Mutational analysis of a minibinder against a DWNN domain-containing protein

The target is a DWNN domain-containing protein from Bilateria, possibly a single domain of it: MSCVHYKFSSKLNYDTVTFDGLHISLCDLKRQIMAREKLKAADCDLQITNAQTKEEYTDDNALIPKNSSVIVRRIPIGGVKATSKTYVIVQFCISC

The starting minibinder has 94 residues: SNNLSAELLKNFAIFEKYWQKYKAQGKSADKMIELVMEHPEVAEKIYKAMQSGDLAELQQFAKENGVSEQELENFLELIEDAELEMLRLAQKNQ

Predicted starting complex, target first:
Amino acid sequence: MSCVHYKFSSKLNYDTVTFDGLHISLCDLKRQIMAREKLKAADCDLQITNAQTKEEYTDDNALIPKNSSVIVRRIPIGGVKATSKTYVIVQFCISC
Amino acid sequence: SNNLSAELLKNFAIFEKYWQKYKAQGKSADKMIELVMEHPEVAEKIYKAMQSGDLAELQQFAKENGVSEQELENFLELIEDAELEMLRLAQKNQ
């Protein structure tokens, strides 16, 4: 029984997905995370980043070794990432 | 042109929608929001923490100011939801 540890960037604690073998594909990892978190693929995609190297996994066929830790962010279908404009709300609270 | 002002108000409306949604679920973020208003420099720290997933500095800041870990999480989830909706709308308007 192998595992990968994942944490949404908005969460304080890691959770775990389990699988057989030495690796899990990025595609399968996303599928398992979405199922556990009750997220629908029609609503969002996931950005998966290695927690140690900070490198993003982008190839659905990439193999992620057992015992890896990853950071997870929800993104829109089509892959648009968070920007400083999106944080303008926090900065607006400053201005008021 | 008032395009920047209009975009700011639109983003604020999205944020307020999720703030009210979380409040209706009993998930308070009020103290954290107030804390950010009192300490405007925290906005950049929040952005960097959400990018990296490393929340240690924010956890310490919240603790020093009497904000619970649960309320910090409520706030971060709120801004994640608001951010996702803002990105979806920006994508549609391309």
């Amino acid at each position: 029984m192998s595992c990968v540890h994942y944490k949404f960037s908005s969460k304080l604690n890691y959770d775990t997905v389990t699988f057989d073998g030495l690796h899990i594909s990025l595609c399968d990892l996303k599928r398992q995370i979405m199922a556990r978190e009750k997220l629908k693929a029609a609503d969002c995609d996931l950005q998966i980043t290695n927690a140690q190297t900070k490198e993003e996994y982008t190839d659905d066929n990439a193999l992620i070794p057992k015992n890896s830790s990853v950071i997870v962010r929800r993104i829109p279908i089509g892959g648009v990432k968070a920007t400083s404009k999106t944080y303008v709300i926090v900065q607006f609270c400053i201005s008021c | 042109s008032n395009n920047l002002s209009a975009e700011l108000l639109k983003n604020f409306a999205i944020f307020e929608k999720y703030w009210q949604k979380y409040k209706a679920q009993g998930k308070s973020a009020d103290k954290m929001i107030e804390l950010v208003m009192e300490h405007p420099e925290v906005a950049e720290k929040i952005y960097k923490a959400m990018q990296s997933g490393d929340l240690a500095e924010l956890q310490q800041f919240a603790k020093e100011n009497g904000v619970s870990e649960q309320e910090l999480e409520n706030f971060l989830e709120l801004i994640e939801d608001a951010e996702l909706e803002m990105l979806r709308l920006a994508q549609k308007n391309q």

All structures and binding effects described here come from computation rather than experiment.

1. F15Q+Y47W+E80K+E83L comes out far behind the starting design in the prediction. Originally, binder Glu80 and Glu83 form salt bridges with target Arg74 and Arg73, respectively, and binder Tyr47 rests against target Tyr87; binder Phe15 has no stable partner. The variant cannot be placed reliably, so its contacts are unknown. Removing both acids and putting a lysine near the arginines plausibly spoils the charge match.

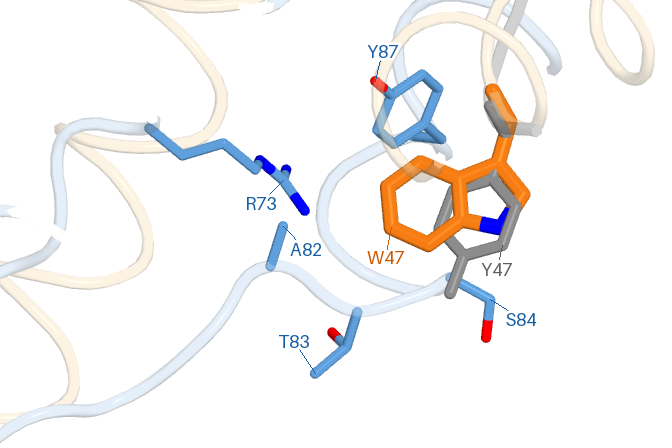
Y47W overlaid on the earlier pose near target Arg73, Thr83 and Tyr87, with the old side chain gray, the new one orange and target residues blue. These views use one predicted model apiece and draw its polar contacts as dashes; only those that persist from model to model count as bonds in the text.

2. E7K+A43I+Q51K+L76F also falls far behind. Binder residue 43 trades target Val90 for Ile89 and Cys93, and Q51K removes a hydrogen bond to target Arg73, replacing it with a possibly repulsive charge. Binder residue 76 still meets target Ser10, and binder residue 7 stays unengaged. Binder Met50 loses its backbone hydrogen bond to target Ser9 and its packing against Ser10, which may add to the cost.

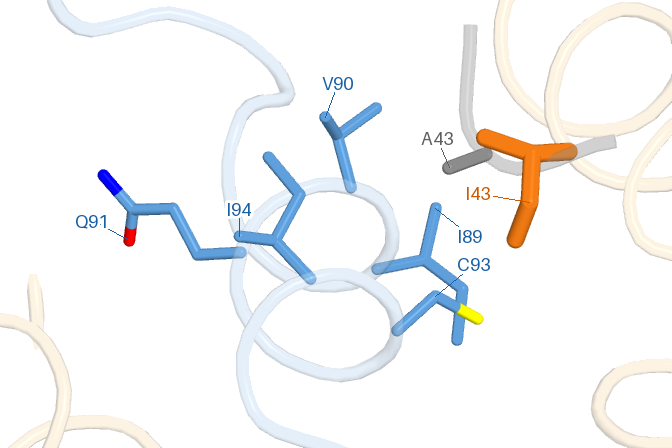
A43I beside target Ile89, Val90 and Cys93.

3. L4M+I79M comes out about level with the starting design and is not kept. Binder residue 4 has no lasting contact in either form. Binder Ile79 only grazes target Tyr87, whereas the longer methionine reaches target Val88, a contact that brings no evident advantage.

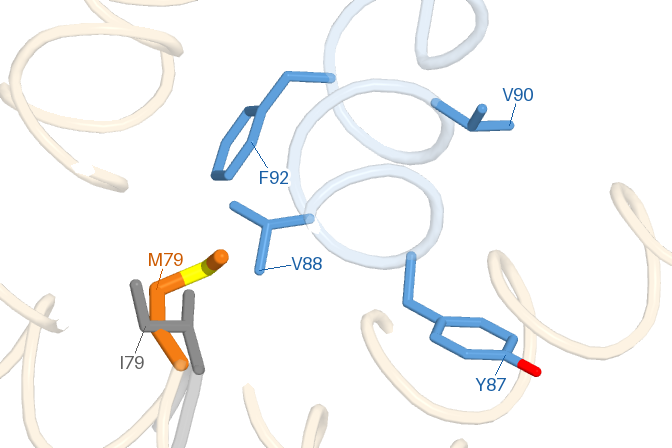
I79M with target Tyr87, Val88 and Val90.

4. With G53W+E69A, the design drops behind in the prediction. The binder's loop residue Gly53 hydrogen bonds through its backbone to target Lys7; tryptophan gives this up to lie against target Ile71. E69A nearly removes a contact with target Leu12, and binder Met50 again lets go of target Ser9 and Ser10. Glycine may allow a loop shape that a bulky residue cannot adopt.

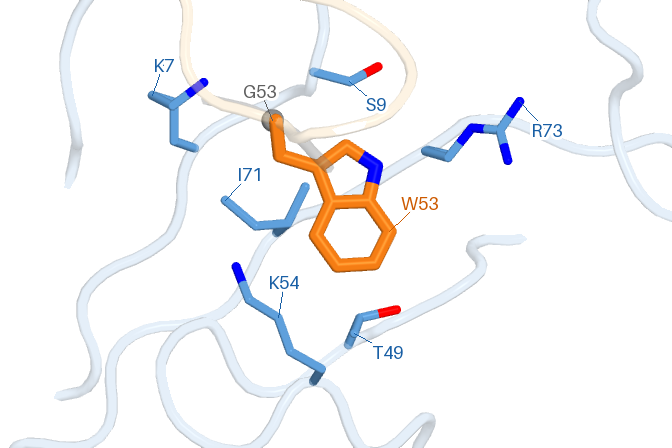
G53W among target Lys7, Ser9 and Ile71.

5. F12Y+E83K comes out behind the running best. Binder Lys83 abandons the salt bridge to target Arg73 and settles against target Ala82, Thr86 and Tyr87, hydrogen bonding to the last. Binder residue 12 moves from target Phe92 to Cys96. The binder shifts and loses hydrogen bonds to target Ser9 and Ser10, so the charge reversal may be displacing it, although neither mutation is tested alone.

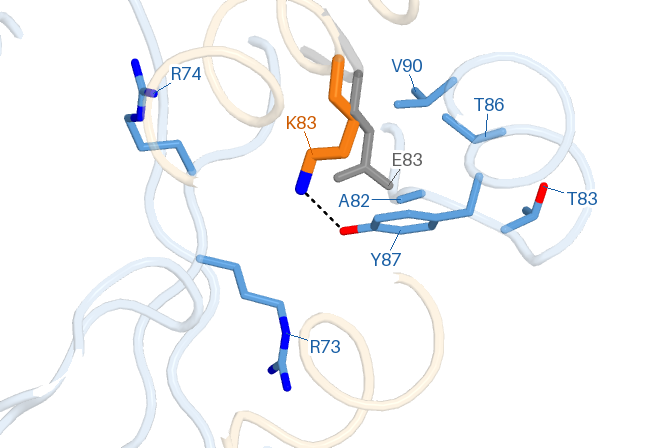
E83K near target Arg73, Ala82, Thr86 and Tyr87.

6. The prediction puts L55F+E73K+I79F+E80A behind. E80A removes the carboxylate that links target Ser10 and Arg74, leaving a backbone hydrogen bond to the arginine. Binder residues 55 and 73 still touch target Leu12, but E73K loses the hydrogen bond to its backbone. Binder Phe79 gains target Val90 as the pose shifts, apparently too little to repay the lost polar contacts.

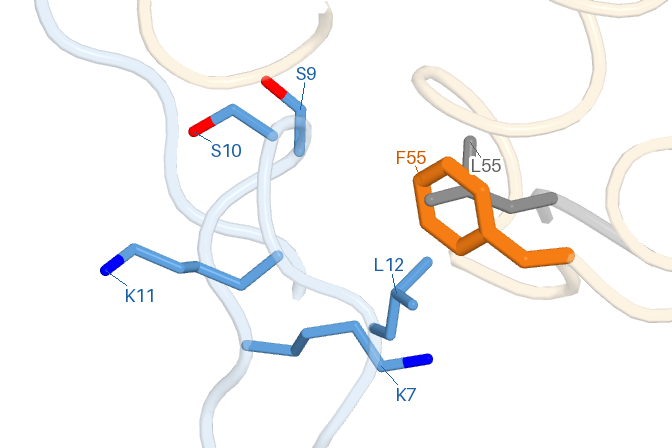
L55F next to target Lys7, Lys11 and Leu12.

7. M37Q+V42I+A43Y+M50L comes out ahead in the prediction and becomes the running best. Where binder Ala43 reaches only Val90 of the target, tyrosine spans Tyr87, Val90, Gln91 and Ile94 along the target's C-terminal helix. Binder Gln37, replacing a barely engaged methionine, packs against target Ile94 and hydrogen bonds to its backbone. Binder Leu50 retains the backbone bond to target Ser9, and binder residue 42 remains free of stable contacts. The pose adjusts, bringing binder Phe12 and Phe15 onto target Cys93 while binder Glu80 loses its salt bridge. Fuller coverage of the helix probably explains the gain, but no single mutation can be credited.

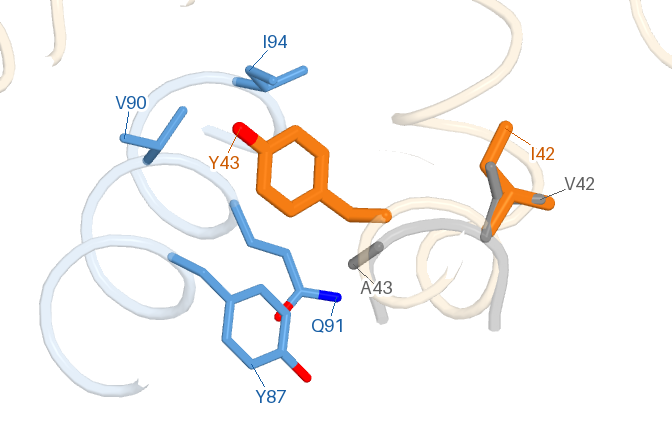
A43Y+V42I alongside target Tyr87, Val90, Gln91 and Ile94.

8. Q37T+D81P lands behind the new running best. The shorter threonine loses both of binder Gln37's interactions with target Ile94, and proline removes binder Asp81's salt bridge to target Arg74. Because proline lacks a backbone amide hydrogen, it may also distort the binder's fifth helix, where it sits.

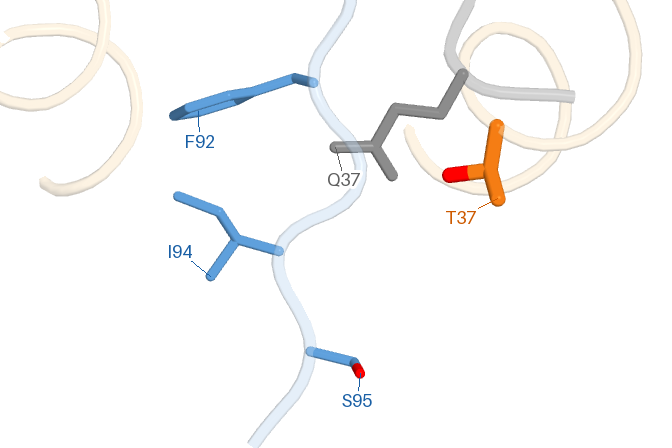
Q37T with target Phe92, Ile94 and Ser95.

9. S52T+R88K leaves the prediction essentially unchanged and is not carried forward. Binder Lys88, like arginine, hydrogen bonds to the backbone of target Asp43 and leans on target Pro76. Binder residue 52 only brushes target Lys54 and Ile71 either way, so both mutations appear conservative in this setting.

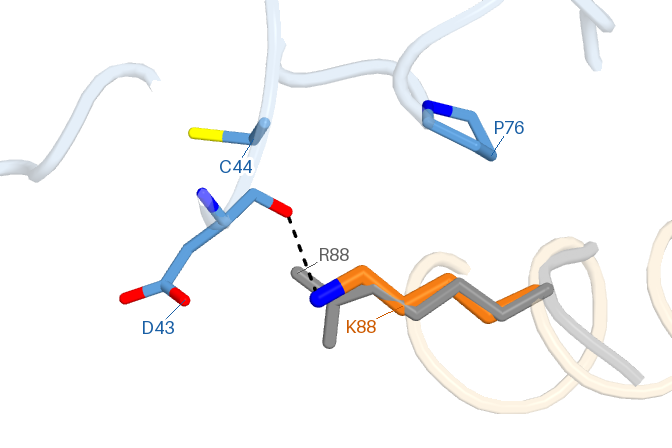
R88K beside target Asp43, Cys44 and Pro76.

10. E73R+E77K+L84K+R88F comes out far behind, and no dependable complex is predicted. In the running best, binder Glu73 bonds to the backbone of target Leu12, binder Glu77 pairs with target Lys11, binder Leu84 covers target Arg74 through Pro76, and binder Arg88 bonds to target Asp43. Three new positive side chains facing this basic surface suggest repulsion, and phenylalanine cannot replace the arginine's hydrogen bond.

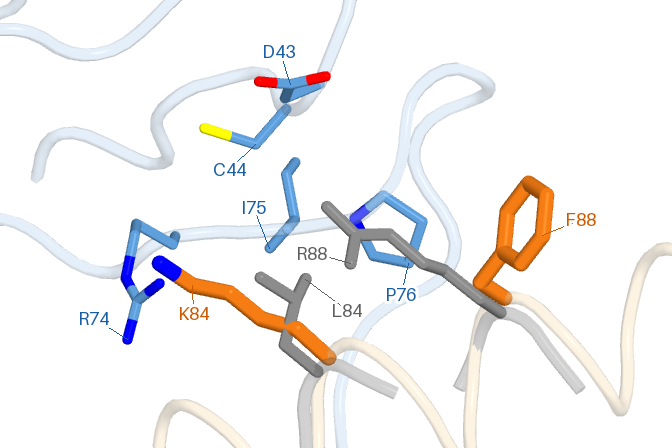
L84K+R88F overlaid on the earlier pose, with target Asp43, Arg74, Ile75 and Pro76.

11. L50E+Q59M+E80T+L84E trails the running best by a wide margin. Binder residue 50 leaves target Ser9 and Ser10 for a backbone bond to target Arg73, and binder Thr80 loses the glutamate's hydrogen bonds to both serines. Binder Met59 still meets target Leu12. Binder Glu84 gains a salt bridge to target Arg74 but loses target Ile75, and the bonds made by binder Glu83 and Arg88 disappear. A new charge pair seems a poor substitute for a close fit to the serine loop.

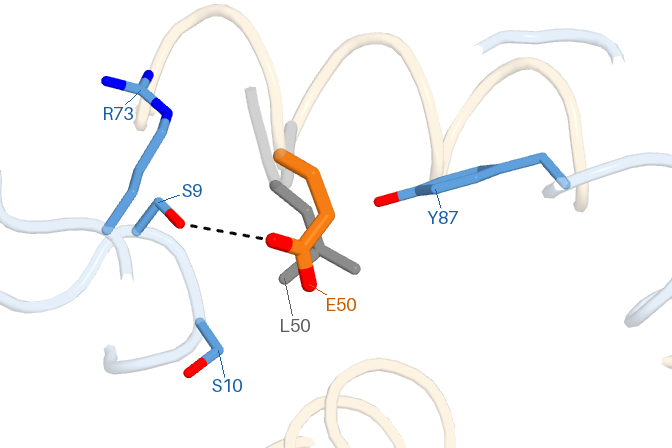
L50E near target Ser9, Ser10, Arg73 and Tyr87.

12. E41L+L87Q finishes about even, so the running best stands. Binder residue 41 remains at the fringe of target Gln91. Binder residue 87 keeps target Pro76 while exchanging target Lys81 and Ala82 for Val80 and Thr86. Binder Glu83 loses its salt bridge to target Arg73 without a net penalty, perhaps offset by new contacts from binder Gln91.

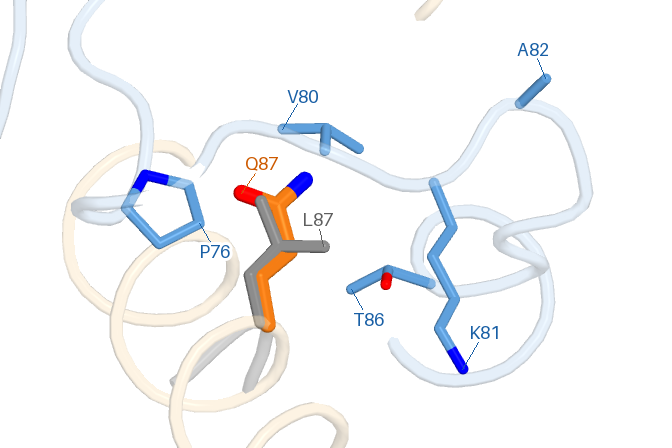
L87Q among target Pro76, Val80, Ala82 and Thr86.

13. F12K+E77G moves ahead in the prediction, and both mutations join the running best. Binder Phe12 simply packs against target Cys93 and Cys96; lysine keeps the first contact and hydrogen bonds to both backbones. Its amino group plausibly suits the exposed carbonyls at the end of the target helix. E77G gives up the salt bridge to target Lys11, which is thus dispensable here, while binder Tyr47 gains a bond to the backbone of target Thr83. The round does not separate the two mutations' effects.

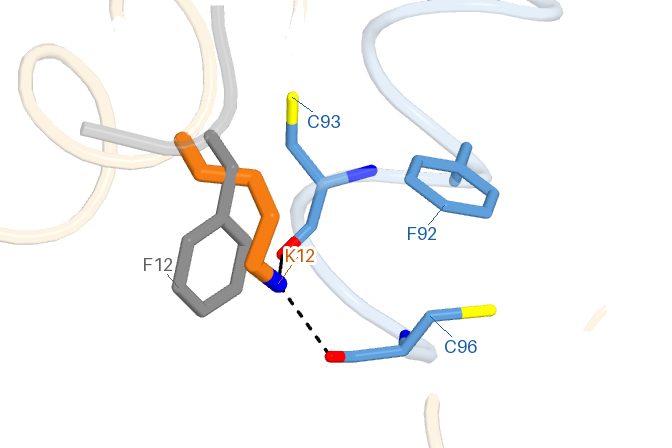
F12K with target Phe92, Cys93 and Cys96.

14. I33L+G53R+E73K+L76R falls far behind, leaving the binder without a credible placement. Binder Ile33 hardly reaches target Ile94, but binder Gly53, Glu73 and Leu76 engage the target's Lys7, Lys11–Leu12 and Ser10, respectively. Making all three positive probably disrupts those contacts and repels the two target lysines.

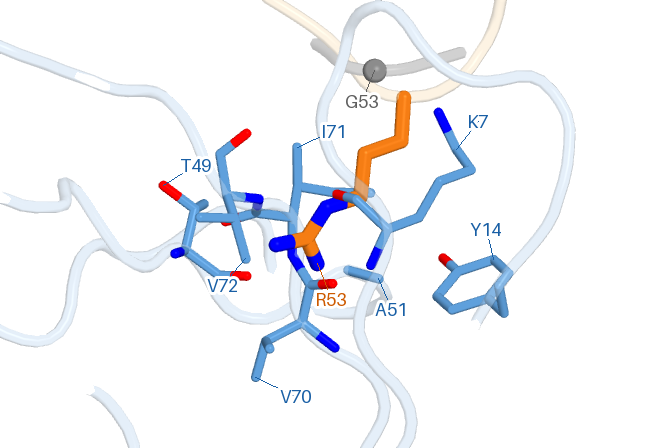
G53R overlaid on the earlier pose near target Lys7, Tyr14 and Ile71.

15. L55S+I79M comes out behind. The small, polar serine largely forfeits binder Leu55's packing against target Leu12. Binder Ile79 by now sits against target Val90 and Ile94, whereas methionine merely skims target Ile89, and the pose moves. Lost hydrophobic contact at either site could be responsible; I79M appears harmless in round 3, but there the isoleucine has little contact to lose.

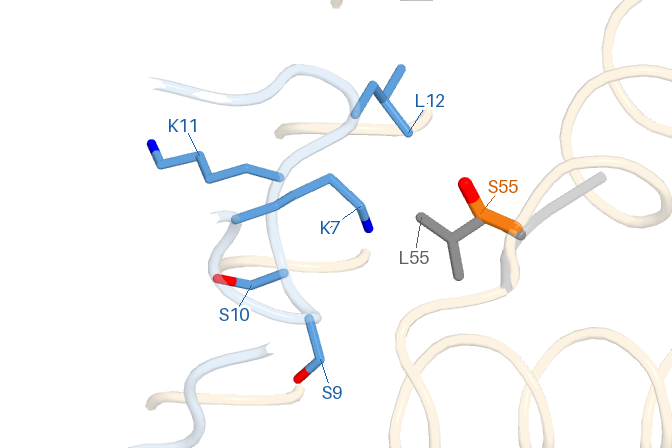
L55S beside target Lys7, Ser10 and Leu12.

16. L8F+E41R+L55I+L84I likewise ends up behind in the prediction. Binder Ile84 keeps target Arg74 but loses the leucine's contacts with target Ile75 and Pro76. Binder Ile55 still touches target Leu12, although binder Gln59 no longer does. Binder Phe8 adds target Cys93 to its contact with Phe92, and binder residue 41 stays peripheral. Isoleucine branches closer to the backbone than leucine and may fit these sites less well.

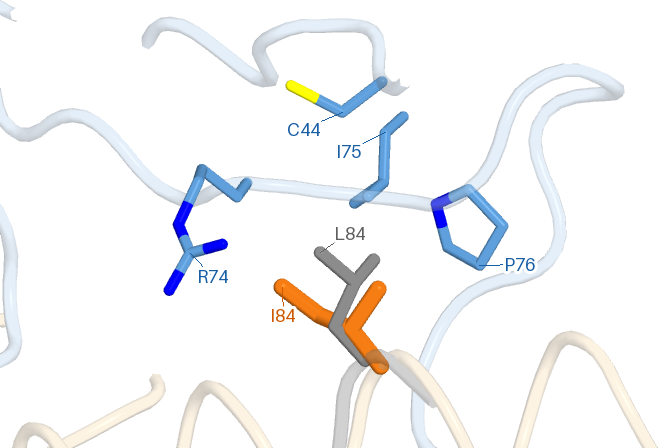
L84I next to target Arg74, Ile75 and Pro76.

17. The prediction places E44D+Y47Q behind the running best. Binder Glu44 and Tyr47 both lie against target Tyr87, and the binder's tyrosine also packs against target Thr83 and bonds to its backbone. The shorter aspartate scarcely reaches target Tyr87, while glutamine keeps that contact but loses target Thr83. Reduced reach at these positions is a likely cause.

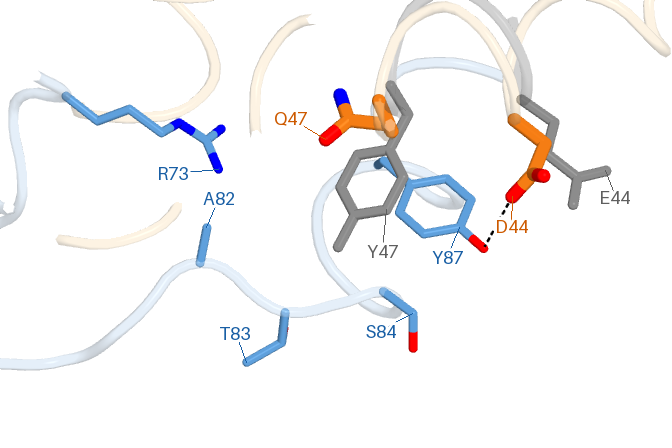
E44D+Y47Q with target Thr83, Ser84 and Tyr87.

The best design overall is that of round 13, which carries F12K+M37Q+V42I+A43Y+M50L+E77G and comes out far ahead of the start, with a confidently predicted interface: SNNLSAELLKNKAIFEKYWQKYKAQGKSADKMIELVQEHPEIYEKIYKALQSGDLAELQQFAKENGVSEQELENFLGLIEDAELEMLRLAQKNQ

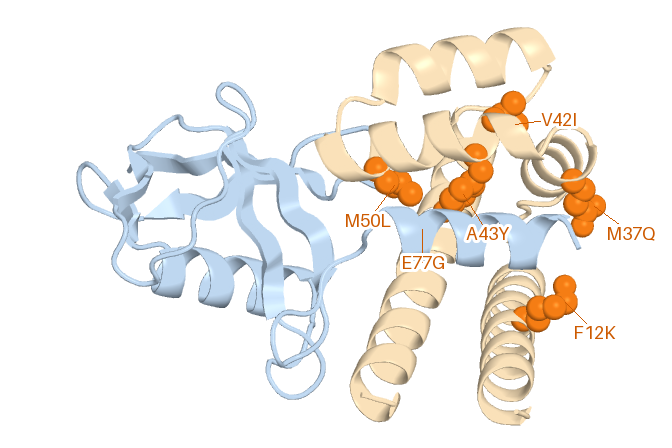
The whole final complex, with the target pale blue, the binder pale orange and side chains that differ from the start shown as orange spheres.

Because every round combines mutations, the preferences of individual positions remain inferences. Along the target's C-terminal helix, the predictions favor broad packing supported by hydrogen bonds to the backbone. In the binder, this means tyrosines at 43 and 47 against target Tyr87, hydrophobic Phe15, Phe75 and Ile79 around target Ile94, and long donors such as Lys12 and Gln37 at the end of that helix.

At the target's Lys7–Leu12 segment, they favor a binder with glycine at 53, leucines at 50, 55 and 76, and glutamates at 73 and 80 to accept hydrogen bonds. Every variant seen to lose the backbone bond between binder residue 50 and target Ser9 comes out behind. Around target Arg73–Pro76, the favored binder has acids at 80, 81 and 83, leucine at 84, and arginine or lysine at 88.

Individual salt bridges can be spared, and binder positions 52 and 87 tolerate the changes tried. The predictions chiefly disfavor clusters of new positive charge opposite the target's lysines and arginines. They also argue against bulk at binder position 53, charge at 50 or 84, proline at 81, and shorter side chains at 37, 44, 47, 55 and 80.